Student: A loop phenylalanine, set between a proline and a cysteine, stands out at this site on the restriction alleviation protein.

The target sequence is: MTKLKPCPFCGNKEVILMSCAICDGYIYCDGCGFETKRYWDDLKDHKVVKSWQEKAIAAWNRRDGE

The starting nanobody is: QVQLVESGGGLVQAGGTLKLSCAASGSISDIDGMAWYRQAPGKQRELVASINYRGKTYYADSVKGRFTISKDNAENTLYLRMNSLKPEDTAVYYCKALSISDYSIYAYWGQGTQVTVSS

Here is the predicted structure of the unmutated complex.
């Protein structure tokens, strides 16, 4: 299971995956309230080929810039 | 490509007020959150206040009730109004922007503006 890195604003480790509906959600920092954009399931032939959770975790854990 | 330019720092006596500005330019539609940090000599840079794209704010305990973060979306400018300033607030204040893509979180920093609070 891939762990979430600490919040890029405050460094808090209490970082939460928040479902909006069955097919989308975002990541939220319980310390400072920073939220990501929404991520949506990728579908092919009416099947989930990449979950919103996978997309959100990968984006959250990749840190570019200074 | 986001550029951040801070202004509004200076020398002020304890109990005084300052308002910092951070003008954002470039790919500003990509900004998902902004924050103020500060760094005093010999200390680590610390989060002072942040604001997300929905306008939700956060403040460090040491500034809560004294500082107010706000953003003017029409002018793409982040503000920090600092009231009841203390010598302990003396630091270089930095603006930070975060941009969240499908693949990563990008961080952009300004060059900083000096705030000096004399007793």
């Amino acid at each position: 299971m891939t762990k979430l890195k600490p919040c890029p604003f405050c460094g808090n480790k209490e970082v939460i995956l928040m479902s909006c509906a069955i097919c989308d959600g975002y990541i939220y920092c319980d310390g400072c309230g920073f939220e990501t954009k929404r991520y949506w399931d990728d579908l092919k032939d009416h099947k989930v080929v990449k979950s919103w959770q996978e997309k959100a975790i990968a984006a959250w854990n990749r840190r570019d810039g200074e | 490509q986001v550029q951040l330019v801070e202004s509004g720092g200076g020398l002020v006596q304890a109990g005084g007020t300052l308002k910092l500005s951070c003008a954002a330019s470039g790919s500003i539609s990509d900004i998902d959150g902004m924050a103020w940090y500060r760094q005093a000599p010999g200390k680590q840079r610390e989060l002072v206040a942040s604001i997300n794209y929905r306008g939700k704010t956060y403040y460090a305990d040491s500034v809560k009730g004294r500082f107010t973060i706000s953003k003017d979306n029409a002018e793409n400018t982040l503000y920090l109004r600092m009231n009841s300033l203390k010598p302990e607030d003396t630091a270089v204040y930095y603006c930070k922007a975060l941009s969240i893509s499908d693949y990563s979180i990008y961080a952009y920093w300004g060059q900083g503006t000096q705030v000096t609070v004399s007793s």

How do they meet?

Tutor: All structures and binding outcomes here are computed predictions, with no experiment behind them. Numbering runs sequentially along each chain, not by an antibody scheme. That phenylalanine, target Phe9, lies against binder Ala35, Tyr37 and Leu98. The binder's CDR2 meets target Gly31 to Glu35, while CDR3 reaches from target Pro8 and Phe34 to the tail around Asp64. Each design is built on the running best and compared with it, and only improvements carry forward.

Student: What does S104D do in the binder's CDR3?

Tutor: It is predicted to diminish binding. Binder Ser104 rests against target Arg62 and hydrogen-bonds to target Asp64. The mutant cannot be placed reliably, but repulsion between the aspartates is a plausible cause.

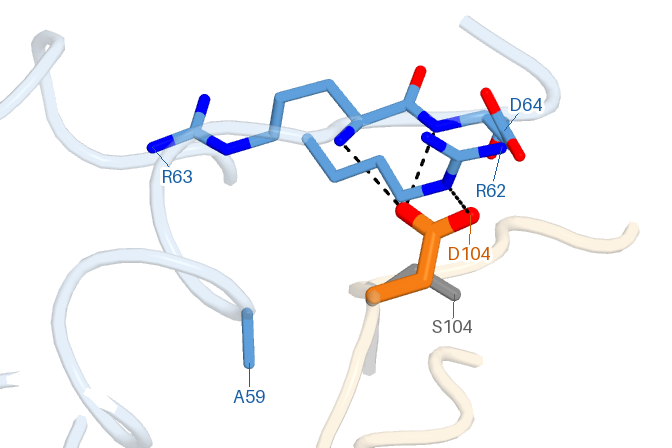
S104D, with the old side chain gray, the new one orange, and target Ala59, Arg62, Arg63 and Asp64 blue. In every panel, a dashed line is a polar contact in that particular model; only those that persist from model to model count as bonds in the text.

Student: And S104D together with Y53L, S101Y and D102R?

Tutor: That design is computed to be unfavorable, and its geometry is uncertain. Binder Tyr53 only grazes the target, but Ser101 bonds through its backbone to target Tyr39, and binder Asp102 forms a salt bridge with target Lys37. Arginine could turn that attraction into repulsion.

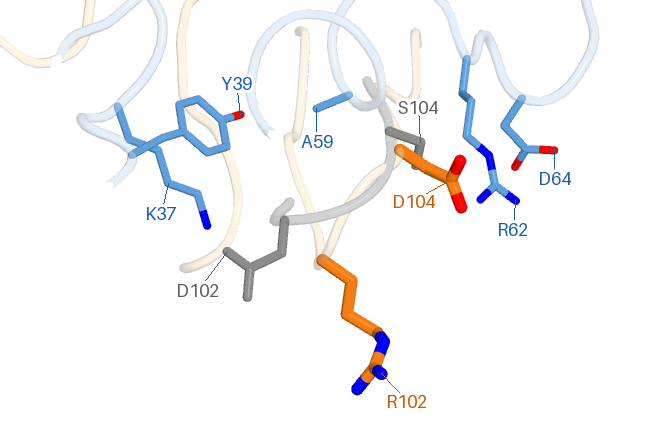
S104D and D102R beside target Lys37, Tyr39, Arg62 and Asp64.

Student: What about A35I in CDR1?

Tutor: It is predicted to destabilize the complex. Binder Ala35 already touches target Phe9, so a branched side chain may crowd the ring, though no dependable structure shows this.

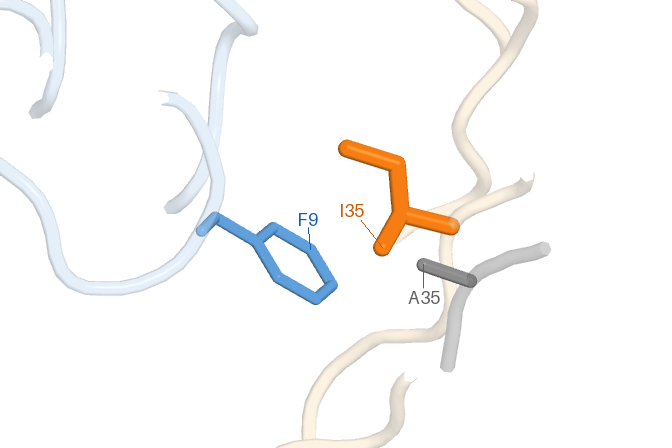
A35I beside target Phe9.

Student: How do Y58Q and I105D fare?

Tutor: The pair is predicted to diminish binding, leaving no clear arrangement. Binder Tyr58 covers target Gly31 and Cys32, and binder Ile105 nestles among target Pro8, Trp60 and Arg63. Burying a charge against proline and tryptophan is probably costly, although either mutation could contribute.

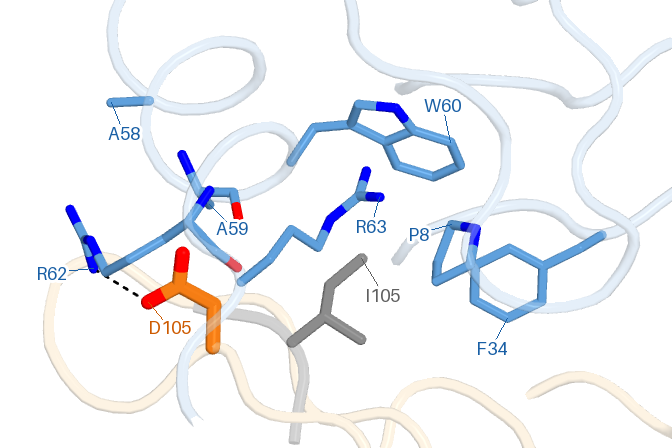
I105D among target Pro8, Ala59, Trp60 and Arg63.

Student: Suppose N52D, L98V, D102F and S104D come together?

Tutor: They are computed to be unfavorable. Beforehand, binder Asn52 bonds to the backbone of target Gly33, and binder Leu98 contacts target Pro8, Phe9 and Phe34. The new contacts are unknown, but phenylalanine cannot keep the salt bridge to target Lys37, and S104D is unfavorable even alone.

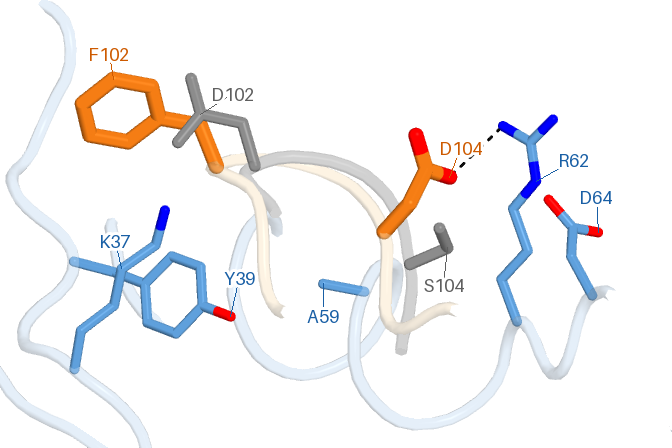
S104D and D102F near target Lys37, Tyr39, Arg62 and Asp64.

Student: And L98A by itself?

Tutor: This mutation is predicted to destabilize the complex. The binder's placement becomes doubtful; alanine is presumably too short to cover the nonpolar patch of target Pro8, Phe9 and Phe34.

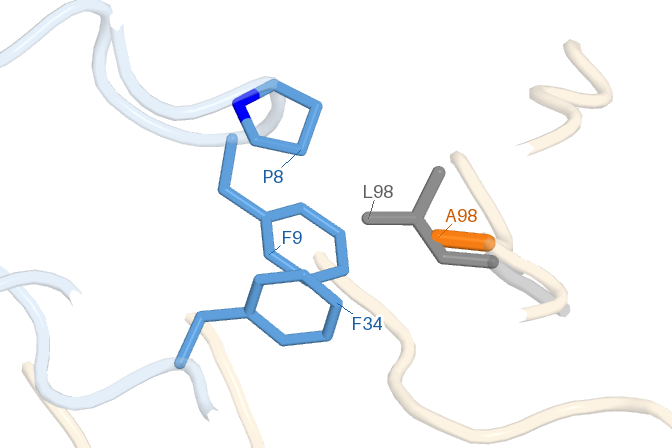
L98A facing target Pro8, Phe9 and Phe34.

Student: What comes of G33V, K56I, Y58V and S104Q?

Tutor: Together they are predicted to diminish binding. Binder Gly33 skims target Phe9 and Phe34, binder Lys56 and Tyr58 line target Gly31 to Gly33, and binder Ser104 bonds to target Asp64. Without a trustworthy new structure, the cause stays open.

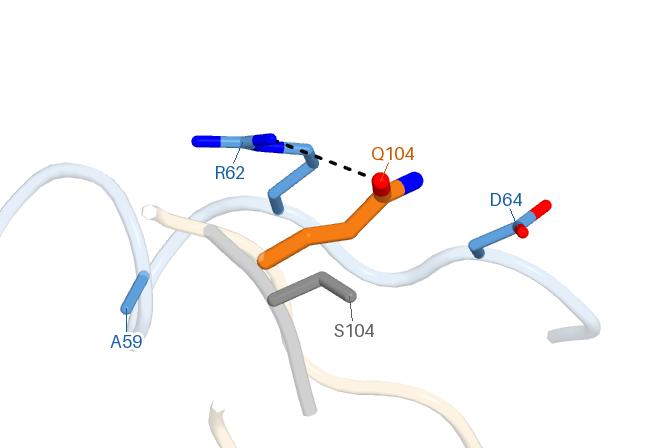
S104Q near target Ala59, Arg62 and Asp64.

Student: How about R54G with K56R in CDR2?

Tutor: Predicted binding is essentially unchanged, so the starting design remains the running best. Binder position 54 gives up its salt bridge to target Glu35, and the new Arg56 takes it over, which may compensate. Packing of binder Tyr58 on target Gly31 and binder Trp109 on target Glu66 disappears.

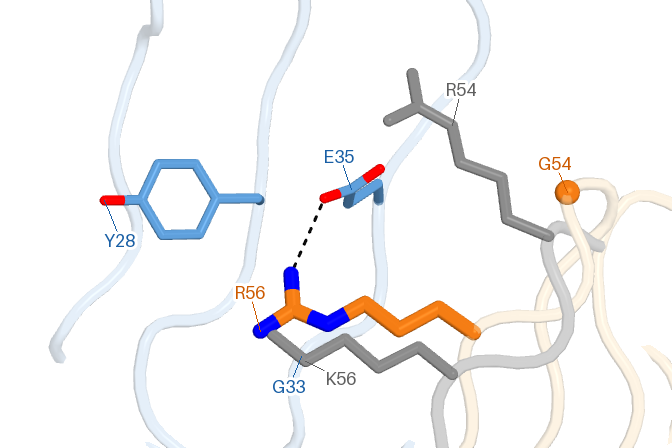
R54G and K56R with target Tyr28, Gly33 and Glu35.

Student: What if the binder takes G33F?

Tutor: The change is computed to be unfavorable, with no settled binding mode. The glycine only brushes target Phe9 and Phe34, but light contact need not mean room for a ring. CDR1 may also depend on glycine's backbone freedom.

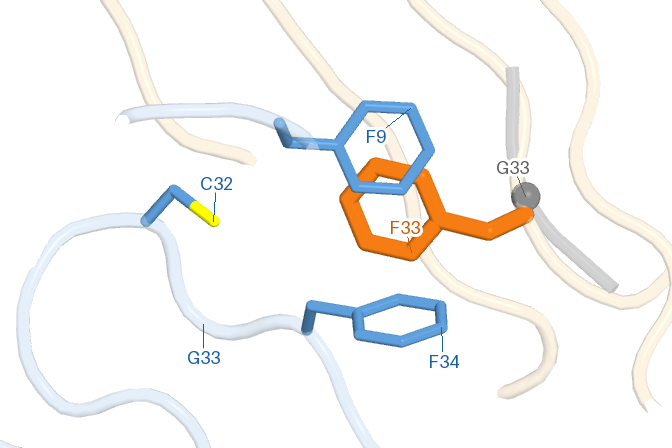
Binder G33F near target Phe9, Cys32, Gly33 and Phe34.

Student: And G33Y paired with Y106K?

Tutor: That is predicted to destabilize the complex. Binder Tyr106 leans on target Asp64, where lysine might offer a complementary charge, but no credible arrangement emerges. A ring replacing binder Gly33 may again be the trouble.

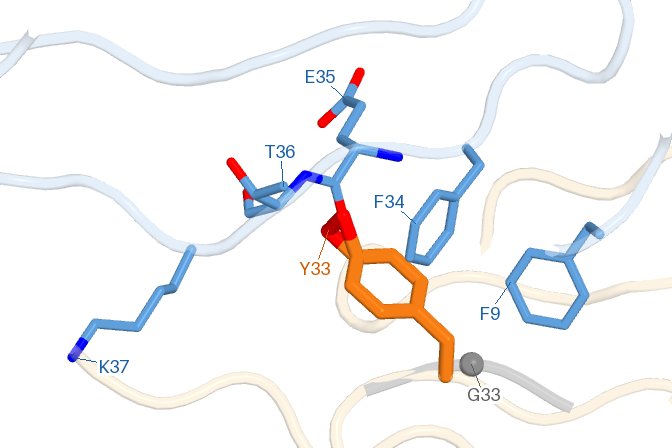
G33Y near target Phe9, Phe34, Glu35 and Thr36.

Student: What do Y58H and A107S do?

Tutor: They are predicted to boost binding, and both enter the running best. Binder His58 keeps the contact with target Cys32 but not Gly31, and binder Ser107 retains a backbone hydrogen bond to target Asp64. Binder Ser104 trades its earlier Asp64 bond for bonds to the backbone of target Arg62, Asp64 and Gly65. That may outweigh losing binder Asn52's bond to target Gly33 and binder Trp109's contact with target Glu66, though neither mutation can claim the gain alone.

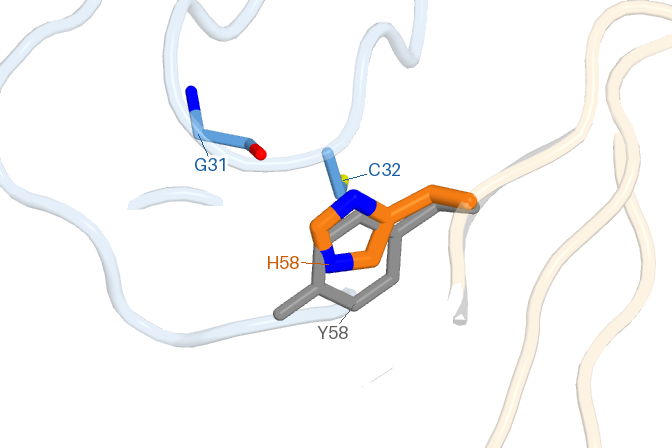
Y58H beside target Gly31 and Cys32.

Student: From there, what about I100Y and S104K?

Tutor: This design is computed to be unfavorable, and its contacts are unresolved. Binder Ile100 sits on target Phe34 and Thr36, while binder Ser104 holds the tail's backbone. Larger side chains might fit poorly in either place.

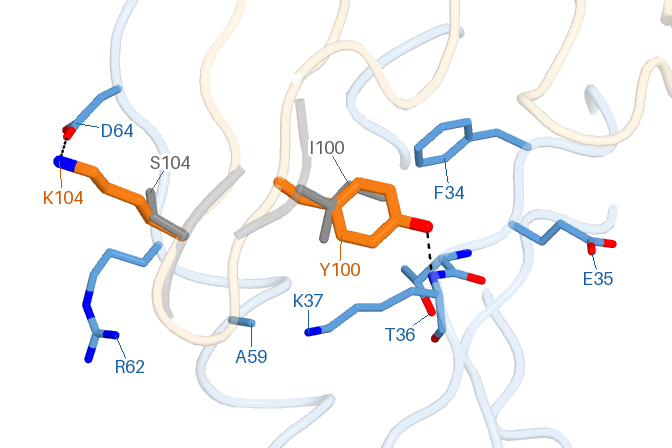
I100Y and S104K with target Phe34, Thr36, Arg62 and Asp64.

Student: And N52V, I100L, Y106W and S107W?

Tutor: They are predicted to diminish binding sharply. Binder Asn52 now hardly reaches the target, but Ile100 meets target Phe34, and binder Tyr106 and Ser107 adjoin target Asp64. Neighboring tryptophans could overcrowd the tail, although the mutant's position is too uncertain to tell.

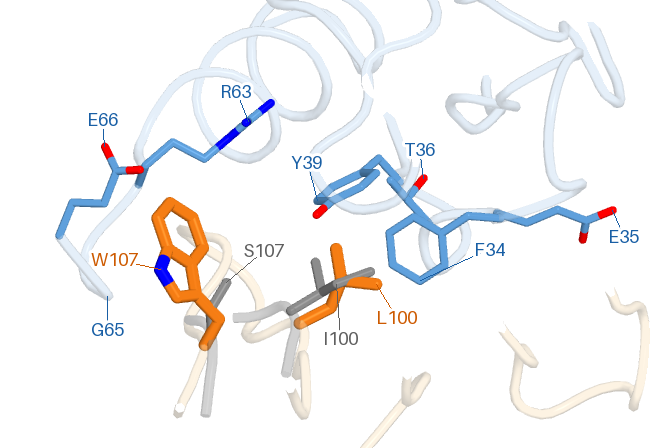
I100L and S107W with target Phe34, Thr36, Arg63 and Gly65.

Student: What happens with H58Y and S104H?

Tutor: The combination is predicted to destabilize the complex. Either ring at binder position 58 touches target Cys32. Binder His104 lies against target Arg62 and Asp64 without serine's bonds to the backbone, while binder Ile105 loses target Pro8 and binder Tyr106 loses target Gly65. That suggests a disturbed CDR3.

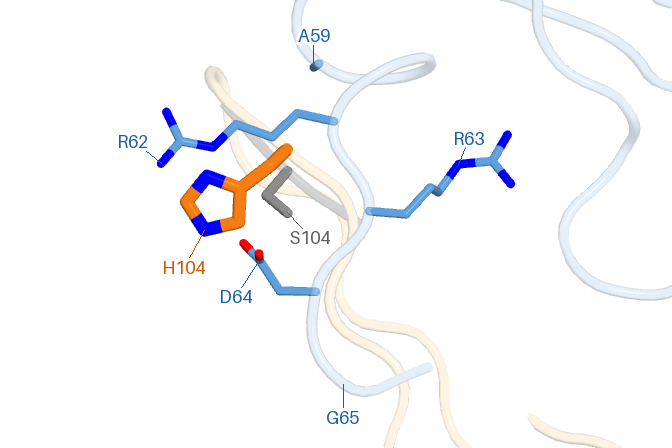
S104H near target Arg62, Arg63, Asp64 and Gly65.

Student: How does I105M do alone?

Tutor: It is computed to be favorable and joins the running best. Methionine keeps the packing against target Pro8, Trp60 and Arg63, and its backbone bonds to target Ala59 as well as Arg62 and Asp64. Binder Tyr37 gains a bond to the backbone of target Pro8, and binder Asn52 meets target Phe34, though binder Ser50 leaves target Phe9. A flexible, unbranched nonpolar chain probably settles better here.

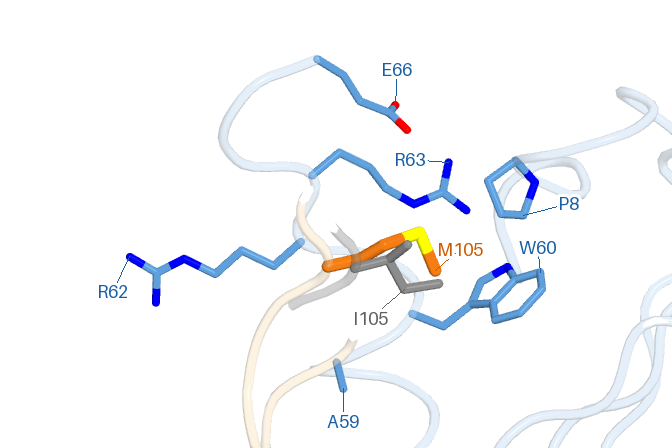
I105M among target Pro8, Ala59, Trp60 and Arg63.

Student: And D32E in CDR1?

Tutor: It is predicted to diminish binding. The longer acid reaches target Lys37, which aspartate scarcely touches. However, binder Tyr37 and Met105 lose their bonds to the backbone of target Pro8 and Ala59, respectively, so the new contact may cost more than it brings.

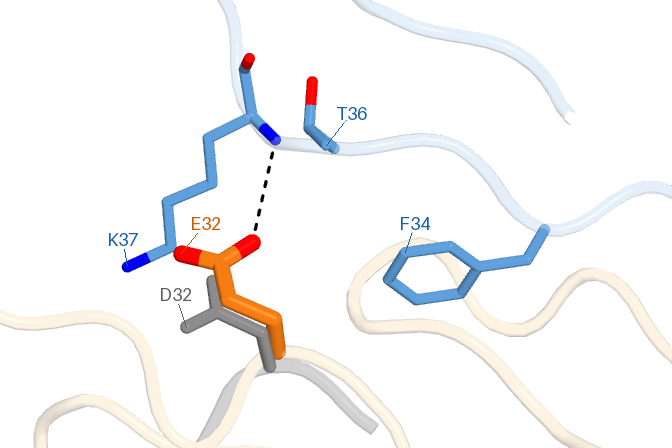
D32E near target Phe34, Thr36 and Lys37.

Student: What about I100V with M105W?

Tutor: The pair is predicted to destabilize the complex severely, and no reliable fit remains. Valine may cover less of target Phe34 and Thr36, and tryptophan may overfill methionine's place by target Pro8 and Trp60. Their effects cannot be separated.

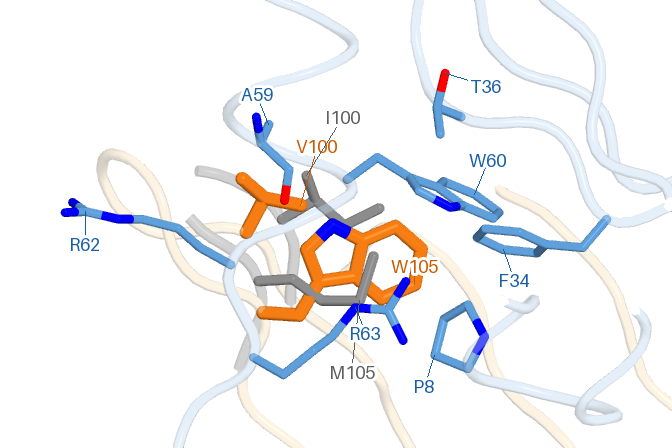
M105W and I100V with target Pro8, Phe34, Thr36 and Trp60.

Student: What does K56L do?

Tutor: It is computed to be unfavorable. Both side chains merely graze target Gly33 and Glu35, with lysine also near target Tyr28, so contacts explain little. Losing a positive charge near that glutamate might matter.

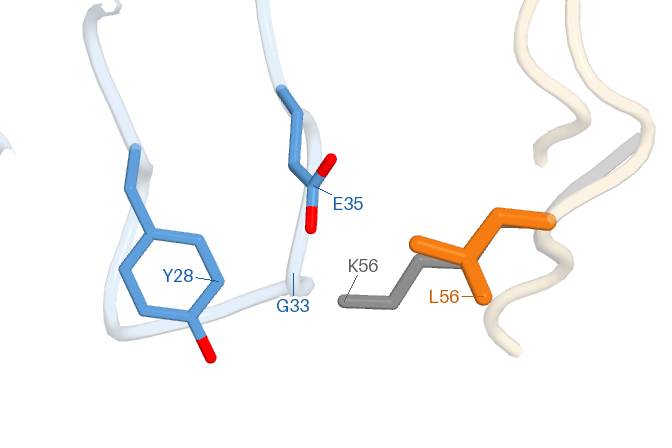
K56L near target Tyr28, Gly33 and Glu35.

Student: And K56R, H58Y, L98V and S104G together?

Tutor: This design is predicted to stabilize the complex and becomes the running best. Binder Arg56 settles onto target Gly33, and binder Tyr58 keeps target Cys32. Binder Val98 holds target Pro8 and Phe9 but releases Phe34, while binder Gly104 eases off target Arg62. Binder Ile100 gains target Ala59, and binder Tyr37 loses its bond to target Pro8. Smaller side chains may let CDR3 reseat, but no mutation is isolated.

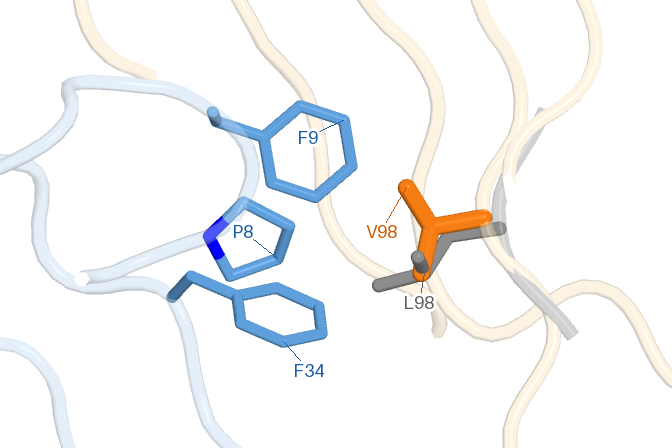
L98V facing target Pro8, Phe9 and Phe34.

Student: Which design is best overall?

Tutor: That one, carrying K56R, L98V, S104G, I105M and A107S, with Tyr58 restored. It is predicted to bind far better than the start, with moderate confidence in the modelled interface.

Its sequence is: QVQLVESGGGLVQAGGTLKLSCAASGSISDIDGMAWYRQAPGKQRELVASINYRGRTYYADSVKGRFTISKDNAENTLYLRMNSLKPEDTAVYYCKAVSISDYGMYSYWGQGTQVTVSS

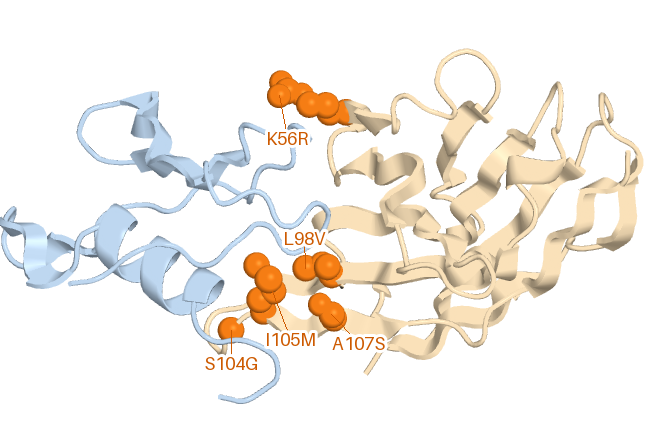
The whole final complex, with the target pale blue, the binder pale orange and side chains that differ from the start as orange spheres.

Student: So what does this target want from a binder?

Tutor: The predictions favor snug nonpolar cover of target Pro8, Phe9 and Phe34, supplied by binder Ala35, Tyr37, Ile100 and a medium aliphatic residue at 98. They favor methionine at binder 105 against target Pro8, Trp60 and Arg63, backbone hydrogen bonds along the target's tail, and serine or glycine at binder 104. In CDR2, they favor a positive charge near target Glu35 and a ring at binder 58 over target Cys32. They disfavor bulk at binder 33 and 35, alanine at 98, aspartate at 104, leucine at 56 and glutamate at 32. Large residues at binder 104, aspartate or tryptophan at 105, and replacements for Ile100 also look risky, though that evidence comes only from combined mutations.